# Shaping a minibinder against the ribonuclease P protein

Let's begin with a glycine. It lies in a strand of our target, the ribonuclease P protein component from Thiomicrospira, and it offers no side chain at a site otherwise full of lysines, arginines and hydrophobic residues.

Here is the target: MTVLSDSQPVAVAAARLDALARQTLPKTVRLLTPKDYQTAFQQAEKFANRHWTLIVKANQQPLPRLGLAISKKQLARAVWRNRIKRIAREAFRQHKIDLCGYDIVVLGRKGTESVTSAQLHASFEHLIKKIKLSELNKLSVKEQA

And here is our starting minibinder, 63 residues with two helices: MSDDEYETGSMSSEGMMELIREALEGFDEAEETGDMDPEDEDNYFIFRRSLRAILAELEAASQ

Predicted structure:
């Protein structure tokens, strides 16, 4: 048996490999297909507490994605919405590994403009834990019949 | 028979439709007012499309 996987052509195609290496991950941005929509329908779930409301769905991607859908109905001032967005982005960044495979849409909630940043951050982390627990429960049921 | 799922849990299709409509309103408002950061722009496009598709499926099933 002869293994040929390590043949090293001249690095003449380095420009093409450089283009791939320049991107963080292949297909990190993926266009949705009709099958993706059907899958998302079956897996979209609400996760909410006093401070946050999230729509969470499976995304079939290697990385999680965050969408910030905070309306004027929930937080009338732009400065309030921008603060909430910043807090959500930071919590999301700190927990990306825990959210792999999911798309997260964040909705605002009235009254959060007067909650401290530390409380809002901890509250978001609590929902992340609930998302993980829900995933583990689904895997446990699915493992054996 | 409690129905106060204020933290987590399953919800009716009608409840999910309303939640999706709120999210789409939030994305539409961000676009209209320019509150959409460049970092978020691709995700906004993806999510608006997927949420509209989910909403359409839920609405069709409720008829």
């Amino acid at each position: 048996m002869t293994v040929l996987s390590d043949s090293q052509p001249v690095a003449v195609a380095a420009a093409r490999l450089d283009a791939l290496a320049r991107q963080t991950l292949p297909k990190t941005v993926r266009l949705l297909t009709p099958k993706d929509y059907q899958t998302a329908f079956q897996q979209a779930e609400k996760f909410a507490n006093r401070h946050w409301t999230l729509i969470v769905k499976a995304n079939q991607q290697p990385l999680p994605r965050l969408g910030l859908a905070i309306s004027k109905k929930q937080l009338a001032r732009a400065v309030w919405r921008n603060r909430i967005k910043r807090i959500a982005r930071e919590a999301f960044r700190q927990h990306k590994i825990d959210l792999c495979g999911y798309d997260i849409v964040v909705l605002g909630r009235k009254g959060t403009e007067s909650v401290t940043s530390a409380q809002l951050h901890a509250s978001f982390e609590h929902l992340i834990k609930k998302i993980k627990l829900s995933e583990l429960n689904k895997l446990s049921v699915k493992e054996q019949a | 028979m409690s129905d106060d799922e204020y933290e987590t849990g399953s919800m009716s299709s009608e409840g999910m439709m309303e939640l999706i409509r709120e999210a789409l309103e939030g994305f539409d408002e961000a676009e209209e007012t320019g509150d959409m950061d460049p970092e978020d722009e691709d995700n906004y496009f993806i999510f608006r499309r997927s949420l509209r598709a989910i909403l359409a499926e839920l609405e069709a099933a409720s008829q």

Every structure and every effect we discuss is computed by a predictive model, and none is measured. Substitutions are always in the binder. Each variant is built on the best design so far, compared with it, and carried forward only if predicted to be better.

## Met11→Glu + Asn43→Trp + Tyr44→Phe

Within the binder, these changes decrease its predicted affinity for the target. Loop residue Glu11 gains a salt bridge to the target's Lys46. In helix 2, however, Trp43 trades a hydrogen bond to target Leu66's backbone for packing against target Arg65, and Phe44 loses the tyrosine's contact with target Leu68. Perhaps the losses outweigh the gain.

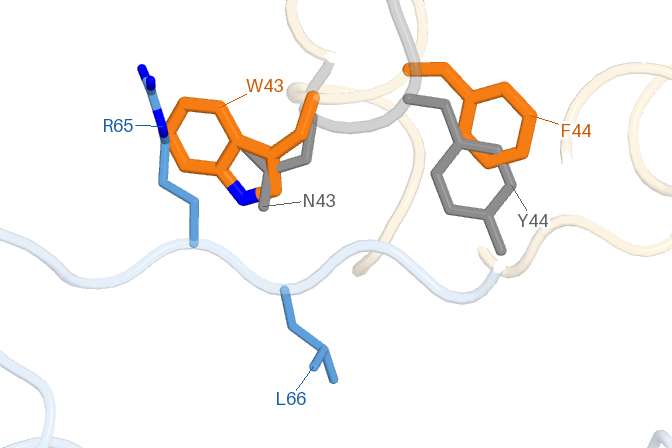
Asn43→Trp + Tyr44→Phe, with the old binder overlaid on the new pose, old side chains gray, new ones orange, and target Arg65 and Leu66 blue. Throughout, dashed lines are the polar contacts of just the one model drawn; the description keeps to bonds found in a majority of the models.

## Leu19→Tyr + Asp37→Asn + Asn43→Gln

This set leaves us a much weaker predicted binder. In helix 1, Tyr19 keeps leucine's contacts with target Lys46, Ile55 and Leu107 and adds Thr53. Neutral Asn37, in the connecting loop, gives up a salt bridge to target Arg89, and Gln43 loses the backbone hydrogen bond. Any of these could contribute.

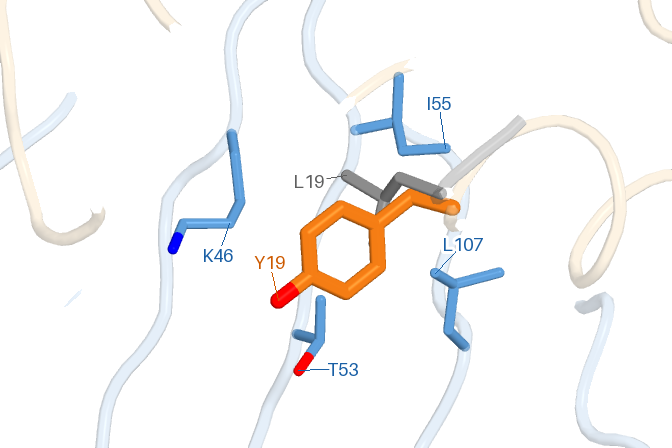
Leu19→Tyr beside target Lys46, Thr53, Ile55 and Leu107.

## Phe47→Tyr + Leu58→Ile

The computed effect of this pair on binding is strongly unfavorable. Beforehand, the binder's Phe47 lies across target Arg65, Leu66, Asp103, Val105 and our glycine, Gly67, while Leu58, further along helix 2, meets target Phe41. The variant cannot be placed reliably, so we have no new contacts to explain the result.

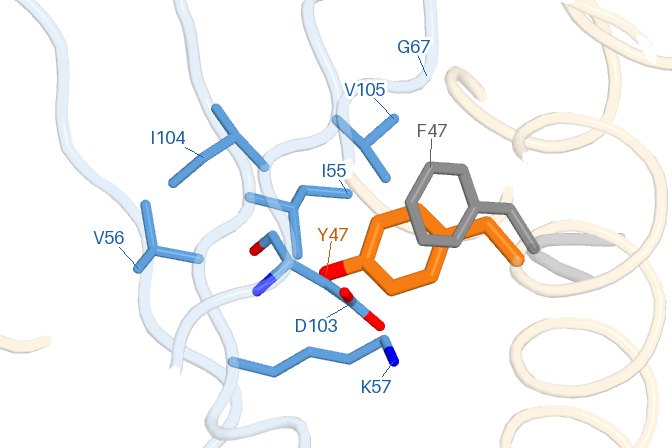
Phe47→Tyr, overlaid on the earlier pose, near target Gly67, Asp103 and Val105.

## Met16→Tyr + Ile20→Met

Predicted affinity following these helix 1 substitutions turns out lower. Tyr16 leaves target Glu45 to touch Ala44 and hydrogen-bond to Phe41's backbone, and Met20 sits more firmly on target Ile55. Elsewhere, the backbone of binder Asp35 loses a hydrogen bond to target Lys85. So new contacts alone guarantee little.

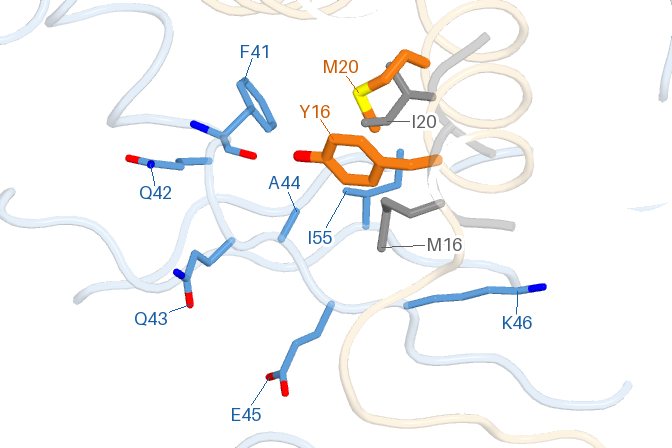
Met16→Tyr + Ile20→Met near target Phe41, Ala44, Glu45 and Ile55.

## Leu19→Tyr + Phe27→Met + Arg49→Ile

This variant is worth a look, because it impairs modelled binding. Tyr19 again adds target Thr53. In helix 1, Met27 keeps the ring's contacts with target Ala69 and Val105 but loses Gly67 and Leu68, while binder position 49 has no lasting contact either way. Tyrosine may suit its patch poorly, though nothing isolates it.

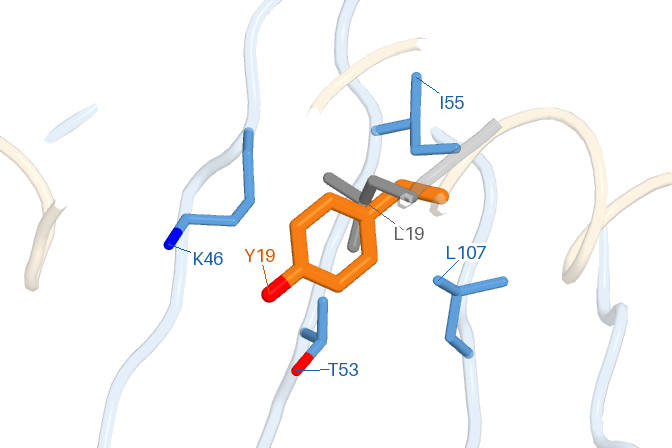
Leu19→Tyr among target Lys46, Thr53, Ile55 and Leu107.

## Met11→Leu + Glu22→Phe + Asp37→Glu

These changes decrease the binder's expected affinity. Leu11 still rests on target Lys46, Phe22 in helix 1 only grazes target Ala69 and Leu107, and Glu37 preserves the salt bridge to target Arg89. The contacts don't explain the decline.

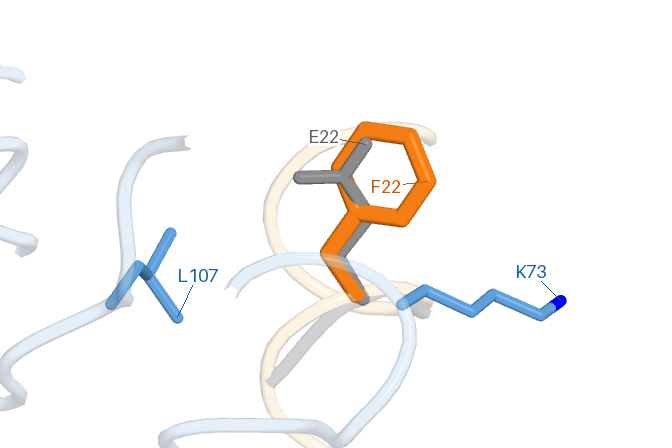
Glu22→Phe near target Lys73 and Leu107.

## Leu19→Phe + Ile46→Leu

This pair leaves the binder far weaker in the prediction. Phe19 adds target Thr53, as tyrosine does, and Leu46 in helix 2 stays against target Arg65. Further away, binder Glu29 stops packing against target Lys72. Possibly a ring at position 19 disturbs the seating of helix 1.

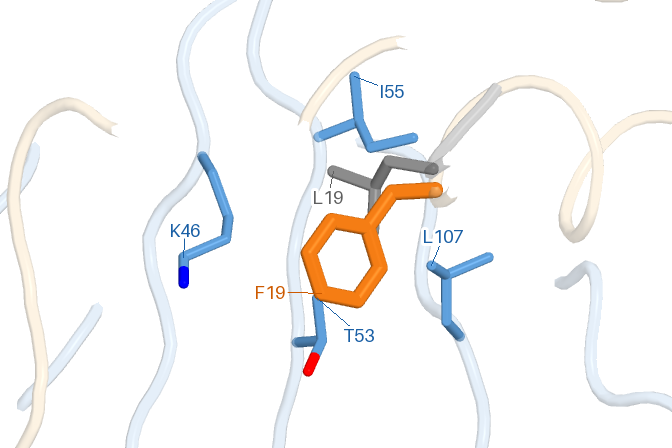
Leu19→Phe beside target Lys46, Thr53, Ile55 and Leu107.

## Phe47→Trp + Ser50→Val

The predicted effect here is strongly unfavorable. Trp47 still covers target Gly67 but exchanges Arg65 for Ile104. Val50 loses serine's faint touch on target Lys57, and binder Tyr6 picks up target Lys130. The space above the glycine may fit a phenyl ring better than a bulky indole.

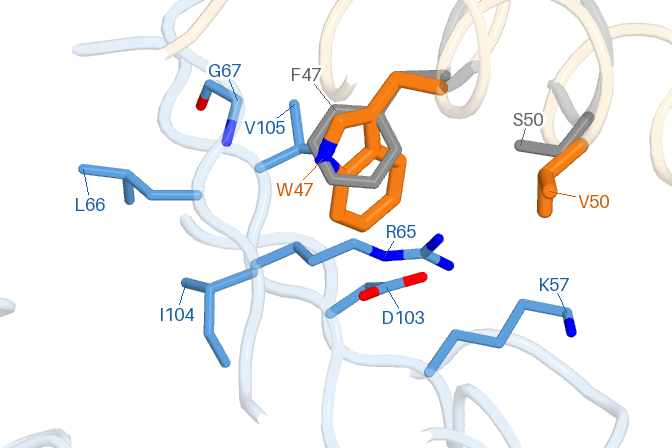
Phe47→Trp + Ser50→Val near target Lys57, Arg65, Gly67 and Ile104.

## Met16→Ile + Ile46→Glu + Glu57→Trp

Computed affinity after these substitutions turns out far lower. Ile16 stays on target Glu45, and Trp57 in helix 2 merely brushes target Gln43. Glu46 replaces packing against target Arg65 with a salt bridge. An exposed ion pair competes with water, so that may be a poor exchange.

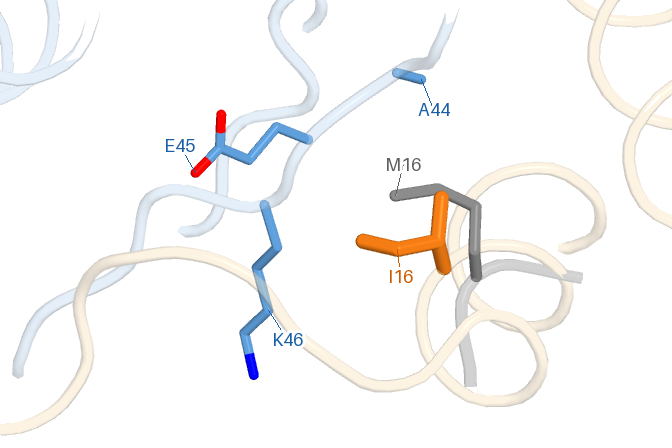
Met16→Ile beside target Ala44, Glu45 and Lys46.

## Asp40→Glu + Ser50→Asp

This helix 2 pair deserves a look, because it improves predicted binding, and we carry both forward. Glu40 keeps the salt bridge to target Arg89 with a longer side chain. Asp50, replacing a serine that grazes target Lys57, lands near target Asp103, where we would expect repulsion. The contacts offer no clear explanation, although extra negative charge may suit this basic surface.

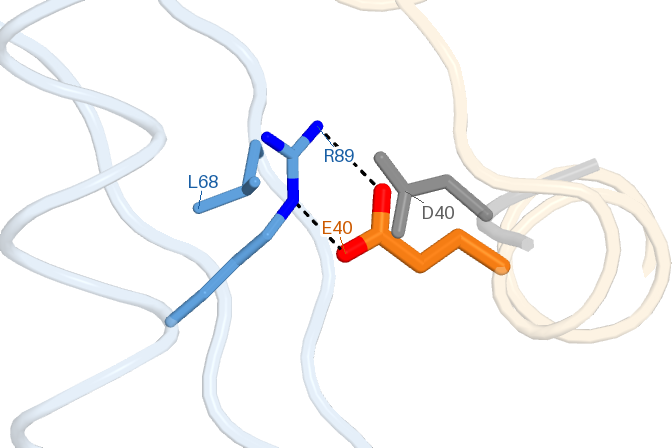
Asp40→Glu near target Leu68 and Arg89.

## Asp3→Glu + Phe27→Leu + Asp37→Leu

These changes increase the binder's predicted affinity, and all three join the best design so far. Glu3, in the opening loop, now skims target Ala48, Asn49, His126 and Lys130. Leu27 retains only target Ala69, Leu37 lies against target Arg89 without the old salt bridge, and binder Glu22 slips off target Gln74. These are mostly losses, so the gain is hard to explain. Perhaps binder Glu40 already satisfies that arginine's charge.

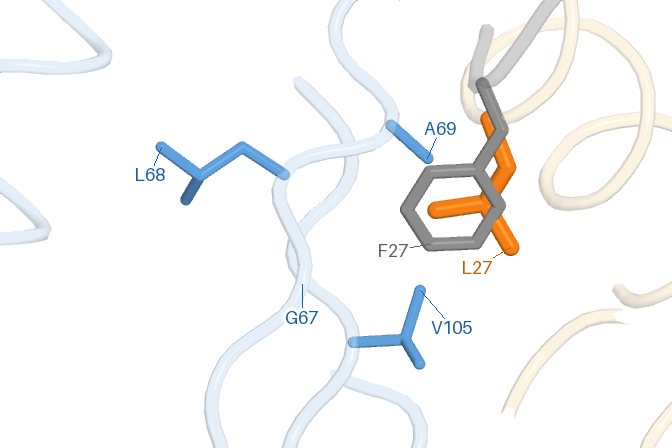
Phe27→Leu beside target Gly67, Leu68, Ala69 and Val105.

## Glu5→Lys + Met16→Ala

This pair leaves us a roughly equal predicted binder, so we don't keep it. Loop position 5 makes only glancing contacts before and after. Ala16 loses target Glu45, but binder Met11 moves onto target Ala44 and Glu45, which may compensate.

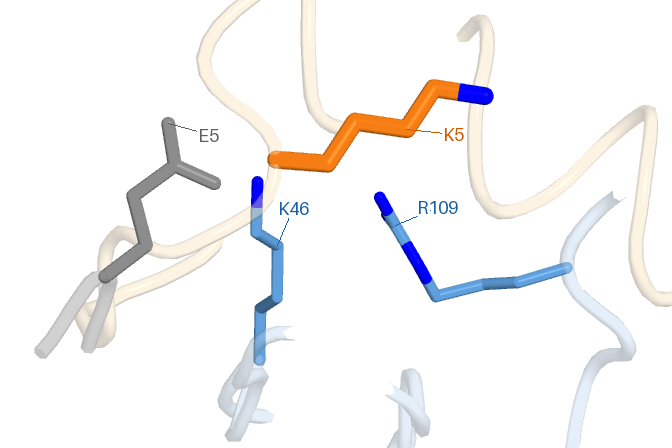
Glu5→Lys near target Lys46 and Arg109, with the old binder overlaid on the new pose.

## Leu27→Met + Leu37→Ile + Asp50→Ser

The modelled effect on binding is strongly unfavorable, and the binder shifts position. Met27 adds target Val105, while Ile37 nearly loses target Arg89. Now notice binder Asp50: in the best design so far, it touches target Phe41 and forms a salt bridge with target Lys57. Serine does neither, which plausibly contributes.

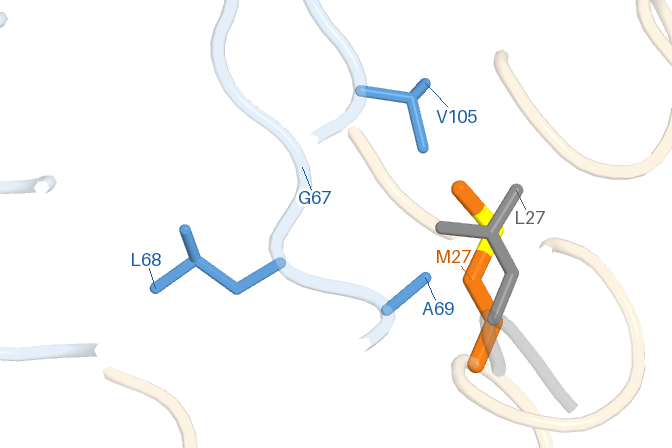
Leu27→Met beside target Gly67, Leu68, Ala69 and Val105.

## Glu22→Val + Phe47→Lys

Expected affinity following this pair turns out far lower. Val22 stays on target Leu107, but Lys47 keeps none of the ring's contacts. The binder resettles, gaining some contacts elsewhere while losing its salt bridges to target Lys85 and Arg89. A flexible cation seems a poor replacement for a flat ring on this sheet.

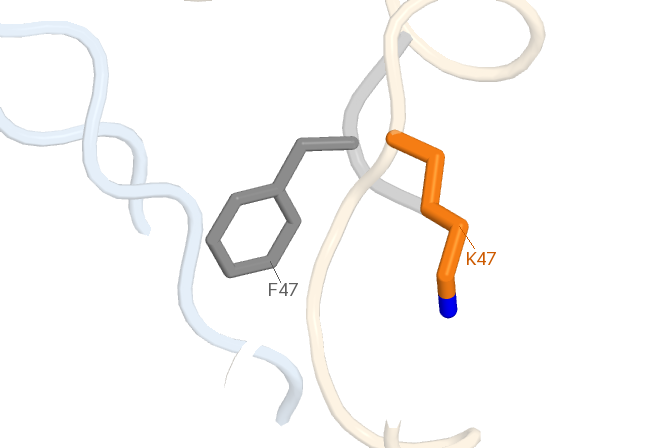
Phe47→Lys, with the old binder overlaid on the new pose and no target residue near enough to draw.

## Asn43→Glu + Asp50→Ser

Look at this pair, because it impairs predicted binding. Glu43 still leans on target Arg65 but loses the hydrogen bond to target Leu66's backbone, and Ser50 again forfeits the salt bridge to target Lys57. That fits a role for an acid near this lysine, without proving it.

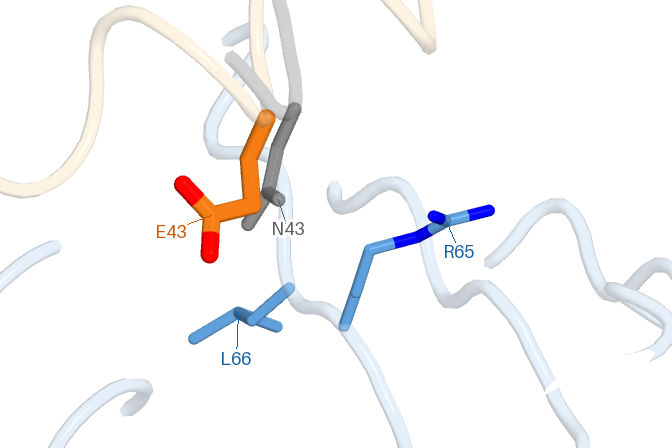
Asn43→Glu beside target Arg65 and Leu66.

## Ala30→Tyr + Glu40→Tyr + Phe47→Trp

These changes sharply decrease the binder's computed affinity. Large aromatics replace a helix 1 alanine grazing target Leu68, the acid paired with target Arg89, and the ring over target Gly67. No dependable arrangement of the complex emerges, so crowding is only a guess.

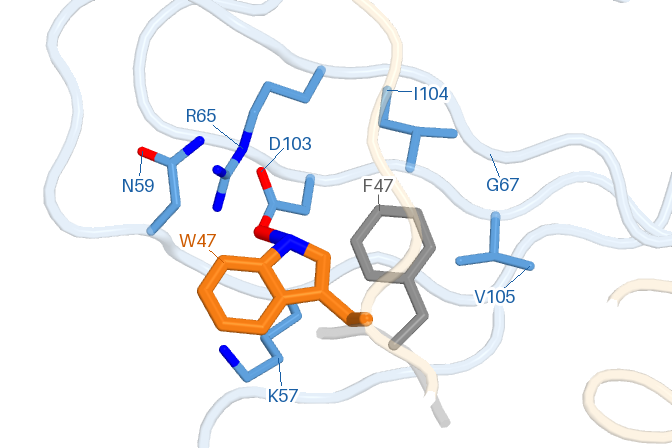
Phe47→Trp near target Arg65, Gly67, Asp103 and Val105.

## Thr8→Asn + Ser62→Ala

This pair leaves the binder about as good in the prediction, and isn't kept. In the opening loop, Thr8 only brushes target Glu45, whereas Asn8 meets the target's own Phe47 and hydrogen-bonds to the backbone of target Ala48. Binder position 62 remains unengaged. The cost of ordering a loop may offset its new contacts.

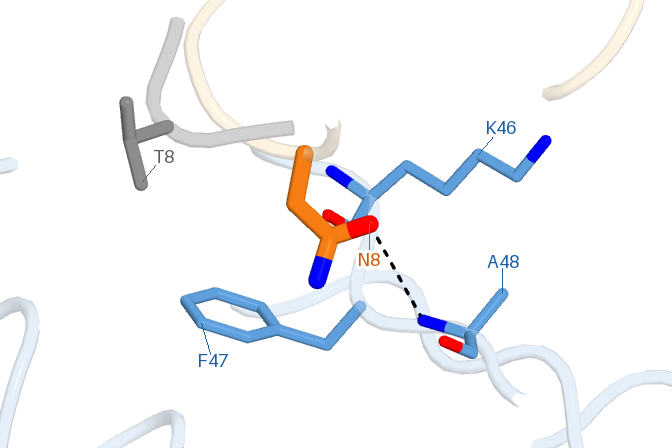
Thr8→Asn near target Lys46, Phe47 and Ala48, with the old binder overlaid on the new pose.

## Met1→Leu + Glu5→Arg + Asp35→Leu

The predicted effect of these loop substitutions is unfavorable. Leu1 loses methionine's contact with target Arg109, Arg5 only skims target Asn49 and Arg50, and Leu35 gives up a salt bridge to target Lys85. Removing acids and adding an arginine probably suits this basic target poorly.

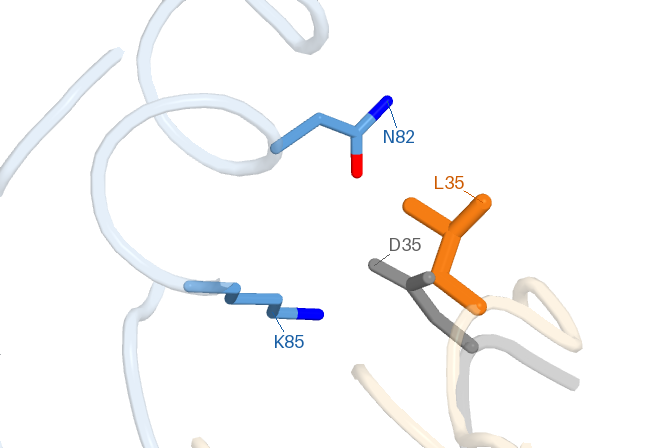
Asp35→Leu near target Asn82 and Lys85.

## Glu25→Gln + Tyr44→Ile + Ile54→Asp

Predicted affinity following this set turns out higher, and we keep all three. Gln25 in helix 1 loses a salt bridge to target Lys73, Ile44 lets go of target Gly67 and Leu68, and binder Asn43 loses its hydrogen bond to target Leu66. In helix 2, Asp54 exchanges packing against target Phe41 and Lys57 for a salt bridge to that lysine. This bridge is a tempting explanation, but no variant isolates it.

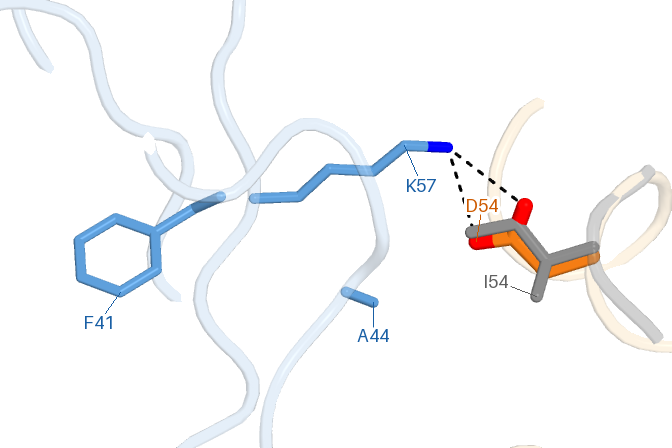
Ile54→Asp near target Phe41, Ala44 and Lys57.

## What the predictions favor

Our best design overall carries Asp3→Glu + Glu25→Gln + Phe27→Leu + Asp37→Leu + Asp40→Glu + Tyr44→Ile + Ser50→Asp + Ile54→Asp. It is predicted to bind far better than the start, with a confidently modelled interface.

Here is its sequence: MSEDEYETGSMSSEGMMELIREALQGLDEAEETGDMLPEEEDNIFIFRRDLRADLAELEAASQ

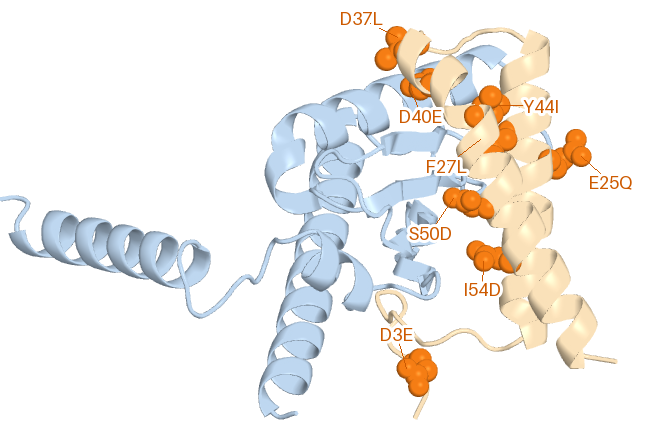
The whole final complex, with the target pale blue, the binder pale orange and the substituted side chains as orange spheres.

So what does this target want? Our substitutions come in groups, so each lesson is an inference. The predictions favor phenylalanine at binder position 47, over target Gly67, and leucine at 19, against target Ile55 and Leu107. Around them, binder Ile46 and Asn43 meet target Arg65, binder Leu27 meets target Ala69, and binder Glu29 hydrogen-bonds to target Lys72's backbone.

They also favor well-placed acids: binder Glu40 pairs with target Arg89, with Leu37 packed alongside, and binder Asp54 pairs with target Lys57. Aspartate is preferred to serine at binder position 50, despite target Asp103 nearby.

What should we avoid? Predicted binding falls in every variant with tyrosine, tryptophan or lysine at binder position 47, an aromatic at 19, methionine at 27, or a replacement for Asn43 or Ile46. On this surface, the predictions favor closely fitted hydrophobic side chains and acids aimed at basic partners over added bulk.